# Reshaping a helical minibinder against an HhH-GPD domain protein

A proline near the start of a helix, flanked by nonpolar side chains and ringed by charged ones, marks this binding site. It belongs to an HhH-GPD domain-containing protein from Pseudonocardiaceae, and the sequence shown may be a single domain of that protein.

Target: MGVPATDLSTLSLPGWAVPTAPRRVAVAGQAIRIRREWWQRSIASRRLPGAPPSASTLTRADVWEPGEDVFALLWRTLAWGSGSHLRQNSARLNSIERDLPRAAELLTRAAAESRRDPARAYAVLRPDRHNLIPGLGPSFFTKFLYFAGGGAPGHPCLILDRVVASALREFGWGSLHRAGPWPVDSYERYCGLLARWASEHGCAPDEVEAAIFSGRVTRPASTRM

Starting minibinder, 63 residues: SEKEKEKILKKLRKIYRKLKKILSKLLKESAKNPGNPEITAKIKAIEVEIEAVFSAIVKVIKQ

Co-folded model of the target and the binder:
Amino acid sequence: MGVPATDLSTLSLPGWAVPTAPRRVAVAGQAIRIRREWWQRSIASRRLPGAPPSASTLTRADVWEPGEDVFALLWRTLAWGSGSHLRQNSARLNSIERDLPRAAELLTRAAAESRRDPARAYAVLRPDRHNLIPGLGPSFFTKFLYFAGGGAPGHPCLILDRVVASALREFGWGSLHRAGPWPVDSYERYCGLLARWASEHGCAPDEVEAAIFSGRVTRPASTRM
Amino acid sequence: SEKEKEKILKKLRKIYRKLKKILSKLLKESAKNPGNPEITAKIKAIEVEIEAVFSAIVKVIKQ
Repeated sequence: MGVPATDLSTLSLPGWAVPTAPRRVAVAGQAIRIRREWWQRSIASRRLPGAPPSASTLTRADVWEPGEDVFALLWRTLAWGSGSHLRQNSARLNSIERDLPRAAELLTRAAAESRRDPARAYAVLRPDRHNLIPGLGPSFFTKFLYFAGGGAPGHPCLILDRVVASALREFGWGSLHRAGPWPVDSYERYCGLLARWASEHGCAPDEVEAAIFSGRVTRPASTRM
Repeated sequence: SEKEKEKILKKLRKIYRKLKKILSKLLKESAKNPGNPEITAKIKAIEVEIEAVFSAIVKVIKQ
């Protein structure tokens, strides 16, 4: 028996987190400098499938570029999500290399479910308290679930990470785990909450997520008042 | 059928793992005998087989 689940029906999106820029700029154009050569060497040295990123900067639009290779999607996702900080990525690549067919099955299923149901998609990769791909936890695999939607504004899965989770706690979601890993029902409620806020503000849910994330990384907590 | 699909995947995953073990052994031999053309040829052959088996797995997953 944990902390009682917060009633999200009364939570409001703070004014600073309301999207104000066009989605093509604020979301699709959100750019991260990446360690391109590291990814190219790391994928090649392990003989892993899927083209590694070919550019030194990736936007969200570059990551969600259509393609049938879940590994290429994952490499772009991990590169974008990591930026210049590579700390867990060798471990993630090693885990995938140890059982490549299993990773292919899980990622393909998760990508398919991501377009239908956030809870089902999340549960493909974390059905209980353990990541089925070791080292690939919710902060990164929810990015994969999001990007698998190809940039569709109606895509059900959203990015959840420590930055966004911390903000949501400050907004009043007291039962949400601060740093993760989050249970499936928290992810489902998260995607539902942002969809509600997006509807209330006439925008797409990923615009809300991006506005929360952007506001936190450009404004230290002491100045967000 | 889904049962037939899972049966095929199980077989292919087993073959994949066996080929990966063979490749691992050949890479160790190659490090001990750099430039040996027979070892190099065996590595290339195994890599082709691994790619073929993996491609088959992906196709079955997508059915």

All structures and effects on binding described here are computed predictions, and none has been measured at the bench.

The binder begins with two helices against the site. From helix 1, Tyr16 rests on target Pro101 and Arg13 forms a salt bridge with target Glu105. From helix 2, Phe54, Ile57 and Ile61 supply nonpolar contacts, with Glu47 and Lys62 making polar ones at either end. Each mutant is made from, and compared with, the best design so far, called the incumbent. Replacements are always in the binder.

## Ile61Leu

Ile61Leu leaves predicted binding about the same. Isoleucine lies against target Ala104, Glu105 and Thr108, while leucine, equal in size but branched farther from the backbone, keeps Ala104 and Glu105 and loses Thr108. That loss appears to cost little, and the starting design remains the incumbent.

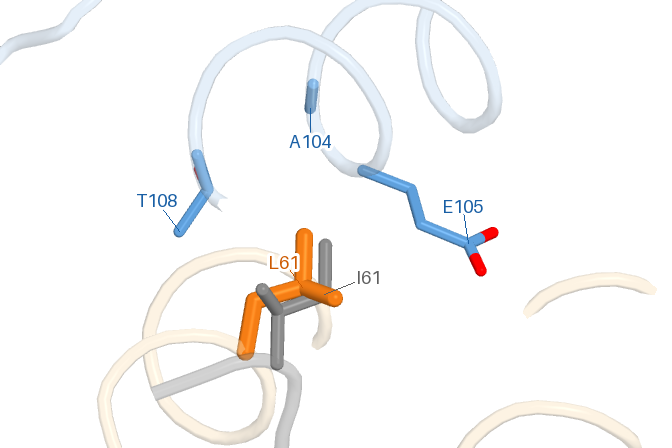
Ile61Leu beside target Ala104, Glu105 and Thr108, with the old side chain gray, the new one orange and target residues blue. Dashes in these pictures mark polar contacts in a single prediction; the discussion ignores those that don't recur across predictions.

## Glu6Ser and Glu47Met

Together, Glu6Ser and Glu47Met are predicted to impair binding severely. In the incumbent, Glu6 on helix 1 sits near the like charge of target Glu105, and Glu47 pairs with target Arg47. The mutant cannot be placed reliably on the target. Methionine cannot form a salt bridge, which makes it the likelier culprit, although the pair does not separate the two effects.

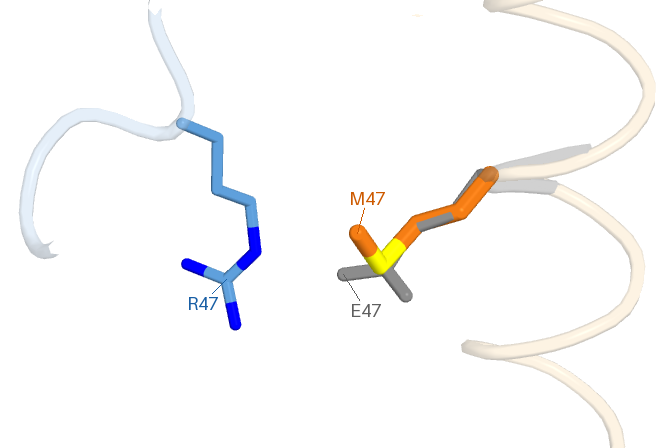
Glu47Met near target Arg47, with the mutant overlaid on the incumbent's pose.

## Glu6Ala

Glu6Ala alone is neutral in the calculation. Alanine removes the negative charge near target Glu105 and makes no lasting contact of its own. Any repulsion between the glutamates therefore seems mild, and the replacement is not kept.

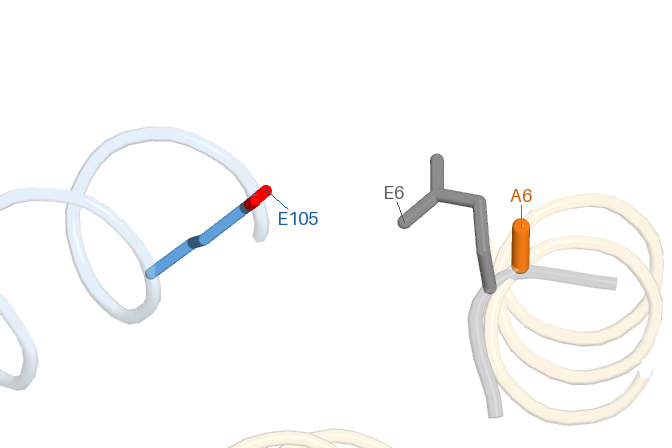
Glu6Ala beside target Glu105.

## Phe54Ala and Ile57Leu

The calculation strongly disfavors Phe54Ala with Ile57Leu. Binder Phe54 normally fits against a hydrophobic patch of target Pro49, Phe71, Leu100 and Ala104, while Ile57 covers target Pro101. No dependable arrangement emerges for the mutant. Shrinking an aromatic ring to a methyl group probably leaves the patch unfilled, though the change at position 57 may contribute.

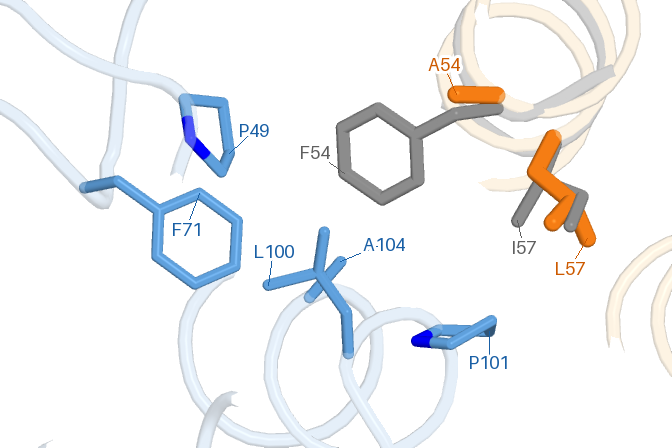
Phe54Ala and Ile57Leu overlaid on the incumbent's pose, with target Pro49, Phe71, Leu100, Pro101 and Ala104.

## Arg13Phe

Arg13Phe is predicted to destabilize the complex greatly. The salt bridge to target Glu105 is no longer possible, and the binder's position becomes uncertain. Since this is a single replacement, the loss belongs to position 13. A long, flexible, positive side chain plausibly suits this charged edge of the site much better than a rigid nonpolar ring.

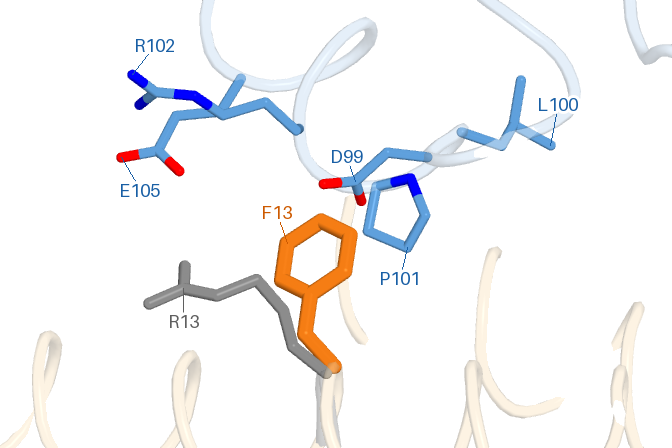
Arg13Phe overlaid on the incumbent's pose, near target Asp99, Leu100, Pro101, Arg102 and Glu105.

## Glu6Asn and Tyr16Met

With Glu6Asn and Tyr16Met, the modelled interaction gets much weaker. The incumbent's Tyr16 lies on target Pro101, a familiar pairing because flat aromatic faces fit well against proline rings. The mutant's placement is too uncertain to reveal new contacts. Position 6, near target Glu105, has already tolerated alanine, so suspicion falls mainly on the loss of the ring.

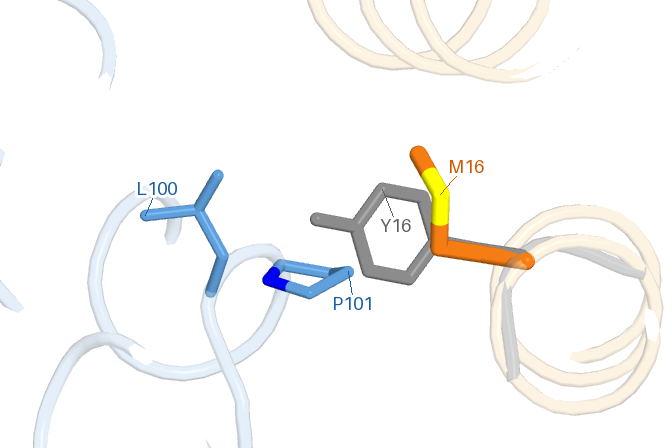
Tyr16Met overlaid on the incumbent's pose, beside target Leu100 and Pro101.

## Glu6Lys

Reversing a charge with Glu6Lys makes no appreciable difference to predicted binding. Lysine could in principle pair with target Glu105, but it forms no persistent contact. Opposite charges in the same neighborhood do not guarantee a salt bridge, and the incumbent stands.

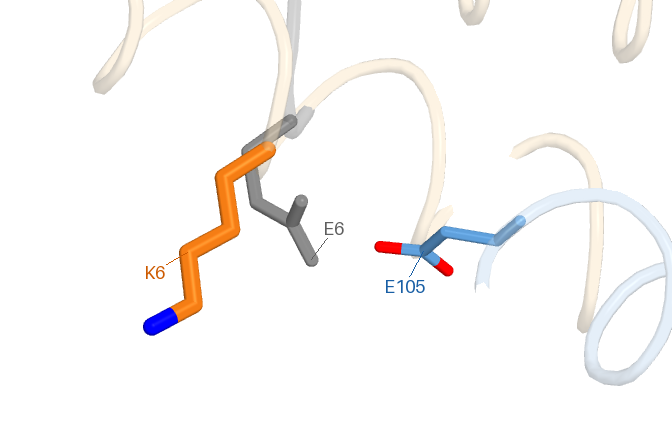
Glu6Lys beside target Glu105.

## Ile61Val and Lys62Arg

Ile61Val with Lys62Arg is predicted to diminish binding sharply. Before the change, Ile61 contacts target Ala104, Glu105 and Thr108, and Lys62 donates a hydrogen bond to the backbone of target Glu68. Afterward the binder has no well-defined position. Valine may be too short, or arginine's broader tip may fit poorly. Either way, conservative replacements can be costly at an interface.

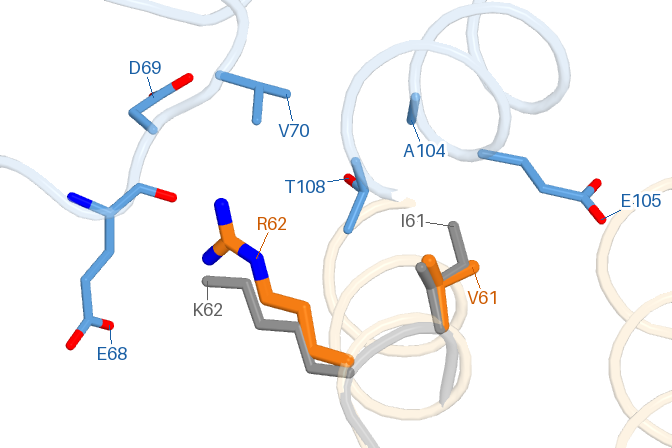
Ile61Val and Lys62Arg overlaid on the incumbent's pose, with target residues including Glu68, Ala104, Glu105 and Thr108.

## Tyr16Trp and Val58Leu

Tyr16Trp with Val58Leu is predicted to improve binding. Tryptophan keeps the contact with target Pro101 and extends it to Leu100. On helix 2, Leu58 just grazes target Ala104, where valine had no regular contact, while binder Phe54 loses touch with target Phe71. Wider coverage by the larger ring is a reasonable explanation, but neither replacement is tested alone. Both enter the new incumbent.

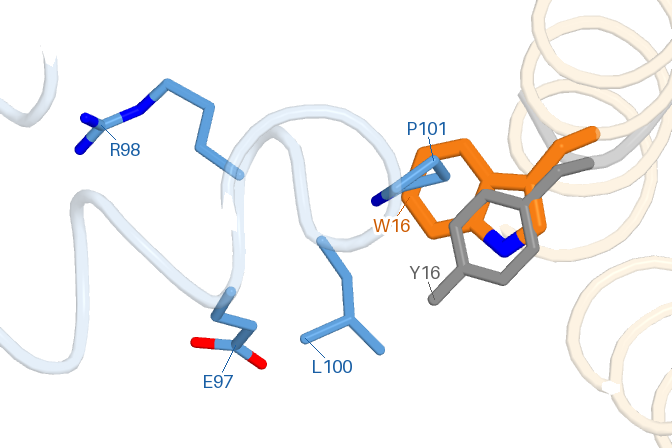
Tyr16Trp with target Glu97, Arg98, Leu100 and Pro101.

## Arg17Leu

Arg17Leu is predicted to boost binding greatly. The arginine, on helix 1, has no stable partner on the target, and leucine only brushes target Arg98 and Asp99. The larger change occurs one helical turn away. Binder Arg13 leaves target Glu105, forms a salt bridge with Asp99 and lies against Arg102 despite their like charges. Binder Glu6 also ceases to sit close to target Glu105.

Removing a positive charge near target Arg98 may ease repulsion and let the neighboring side chains settle differently, so the benefit could be largely indirect. This mutant becomes the incumbent.

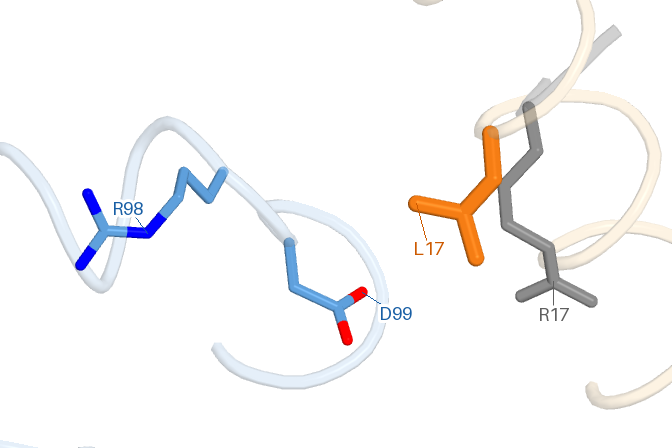
Arg17Leu beside target Arg98 and Asp99.

## Glu29Lys and Lys32Glu

The calculation is indifferent to Glu29Lys with Lys32Glu. Both positions lie late in helix 1 and engage the target neither before nor after the swap, which also preserves net charge. The pair is not carried forward.

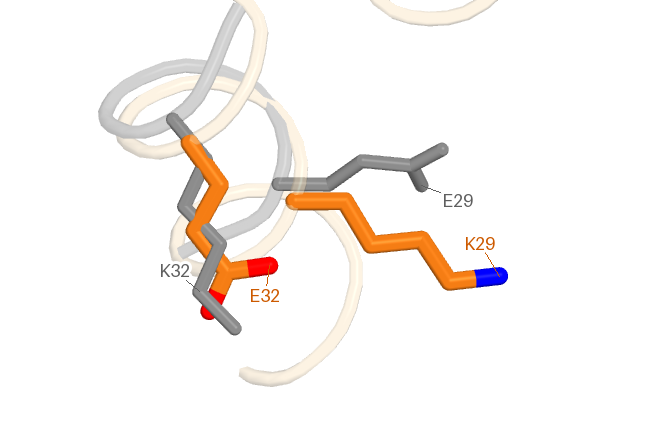
Glu29Lys and Lys32Glu, with no target residue close enough to draw.

## Ile57Val and Ile61Leu

Combining Ile57Val and Ile61Leu makes the modelled interaction stronger. Val57 still meets target Pro101, and Leu61 retains target Ala104, Glu105 and Thr108, so the contacts do not explain the gain. Ile61Leu was neutral in the starting design. The difference could come from valine, from the combination or from the replacements acquired since then. Both join the incumbent.

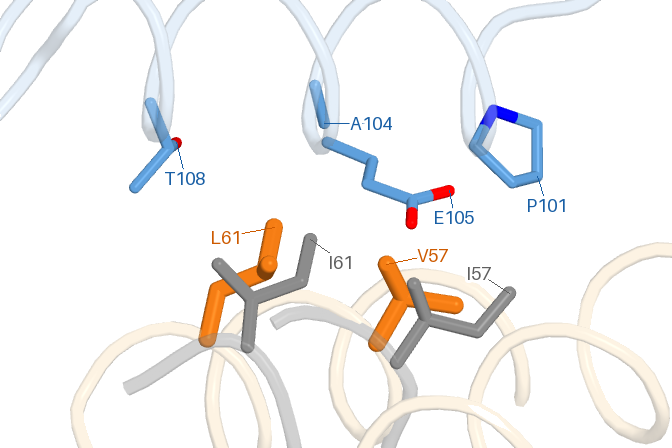
Ile57Val and Ile61Leu with target Pro101, Ala104, Glu105 and Thr108.

## Asn33Asp

Predicted binding holds steady with Asn33Asp. Neither side chain reaches the target from this loop between the helices, so the added negative charge is probably too remote to matter. Asparagine stays.

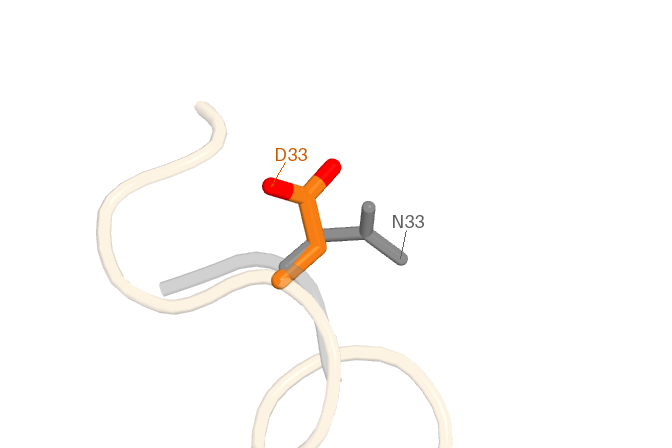
Asn33Asp, with no target residue near enough to show.

## Glu6Gln

Glu6Gln is neither favored nor disfavored by the calculation. In the current incumbent, Glu6 forms a salt bridge with target Arg109, whereas glutamine only skims target Glu105 and Arg109. The bridge seems dispensable, in keeping with the earlier tolerance of alanine and lysine here. The incumbent keeps its glutamate.

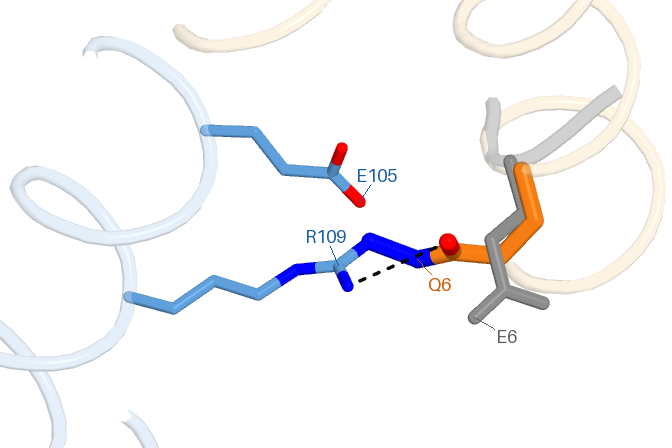
Glu6Gln near target Glu105 and Arg109.

## Leu27Ile and Ile39Leu

Leu27Ile and Ile39Leu leave the modelled interaction essentially unchanged. These positions, on helices 1 and 2 respectively, make no sustained target contact in either form. Both replacements preserve size and hydrophobicity, and neither is adopted.

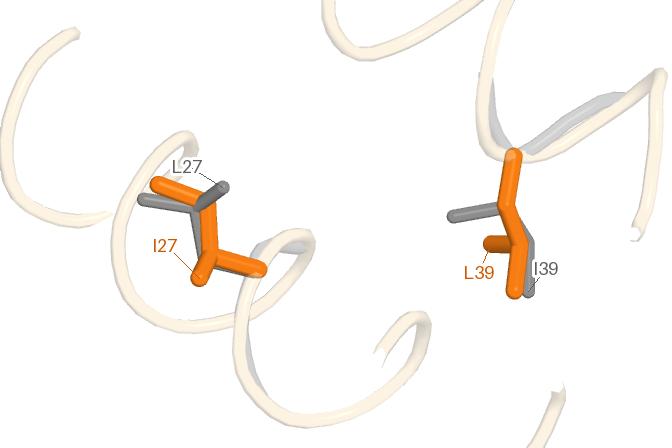
Leu27Ile and Ile39Leu, with no target residue within drawing range.

## Ser24Gln and Glu51Lys

Ser24Gln with Glu51Lys has little effect on predicted binding. Position 24 on helix 1 stays out of contact. On helix 2, Glu51 has a salt bridge with target Arg47, which lysine gives up without finding another partner. Binder Glu47 also pairs with that arginine in the incumbent and may be sufficient. The incumbent is retained.

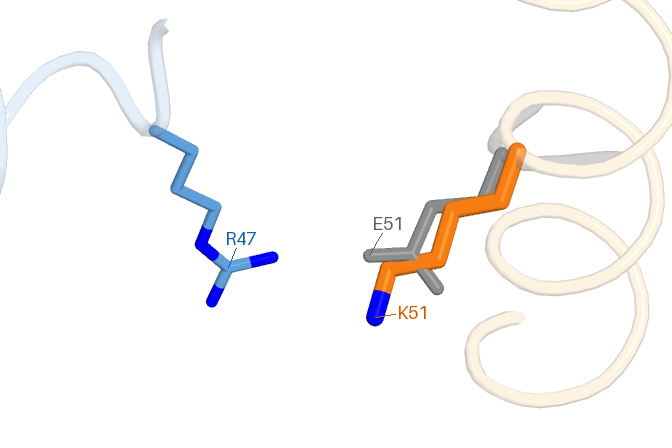
Glu51Lys near target Arg47.

## Glu51Met and Leu61Tyr

Glu51Met with Leu61Tyr is heavily disfavored by the calculation. The mutant, which cannot be positioned with confidence, lacks both the Glu51 bridge to target Arg47 and the leucine that fits against target Ala104, Glu105 and Thr108. Because losing that bridge was tolerated with lysine, the likelier cause is that tyrosine is too bulky at position 61.

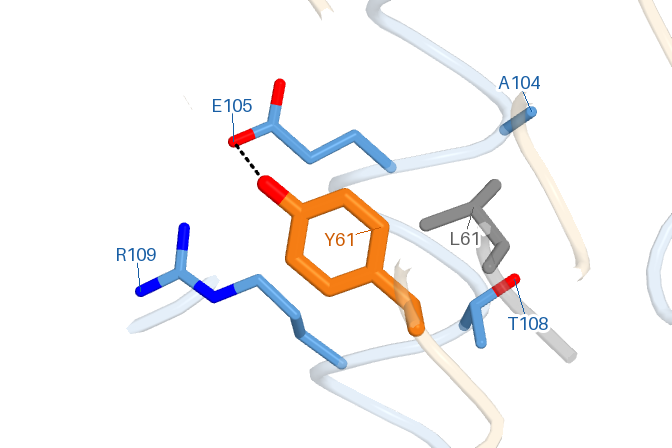
Leu61Tyr overlaid on the incumbent's pose, with target Ala104, Glu105, Thr108 and Arg109.

## The resulting design

The best design carries Tyr16Trp, Arg17Leu, Ile57Val, Val58Leu and Ile61Leu. The calculation favors it by a wide margin over the start and predicts its interface with confidence.

Final minibinder: SEKEKEKILKKLRKIWLKLKKILSKLLKESAKNPGNPEITAKIKAIEVEIEAVFSAVLKVLKQ

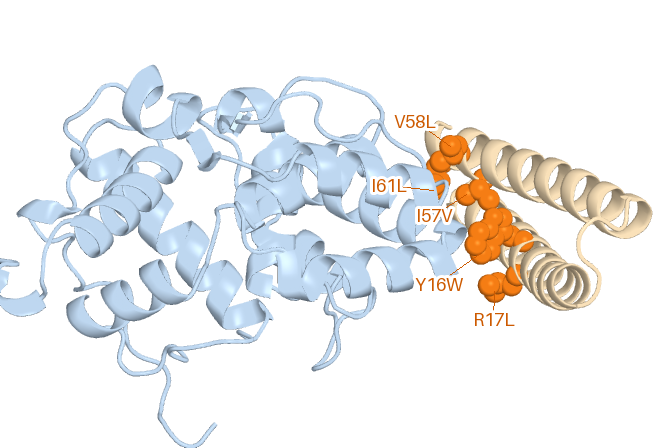
The final complex, with the target pale blue, the binder pale orange and side chains that differ from the start as orange spheres.

## What this target wants from a binder

The predictions favor a nonpolar cover over target Pro101 and its neighbors. Binder position 16 suits a large aromatic residue, with tryptophan spanning target Arg98 through Pro101. Phe54 lies against target Pro49, Leu100, Pro101 and Ala104, and again reaches Phe71 in the final model. Modest aliphatic side chains complete the surface, with valine at 57 and leucine at 61, while binder Leu9 rests on target Glu105.

Around the edge, the predictions favor arginine at 13, paired with target Asp99, and leucine over arginine at 17. They also suggest keeping an acid at 47 facing target Arg47, although that evidence comes from a double replacement. The salt bridges from positions 6 and 51 appear optional, and the changes tried away from the interface bring no predicted gain.

The clearest replacement to avoid is phenylalanine at 13. Paired replacements also warn against removing the rings at 16 or 54, placing tyrosine at 61, or shortening 61 to valine while exchanging Lys62 for arginine.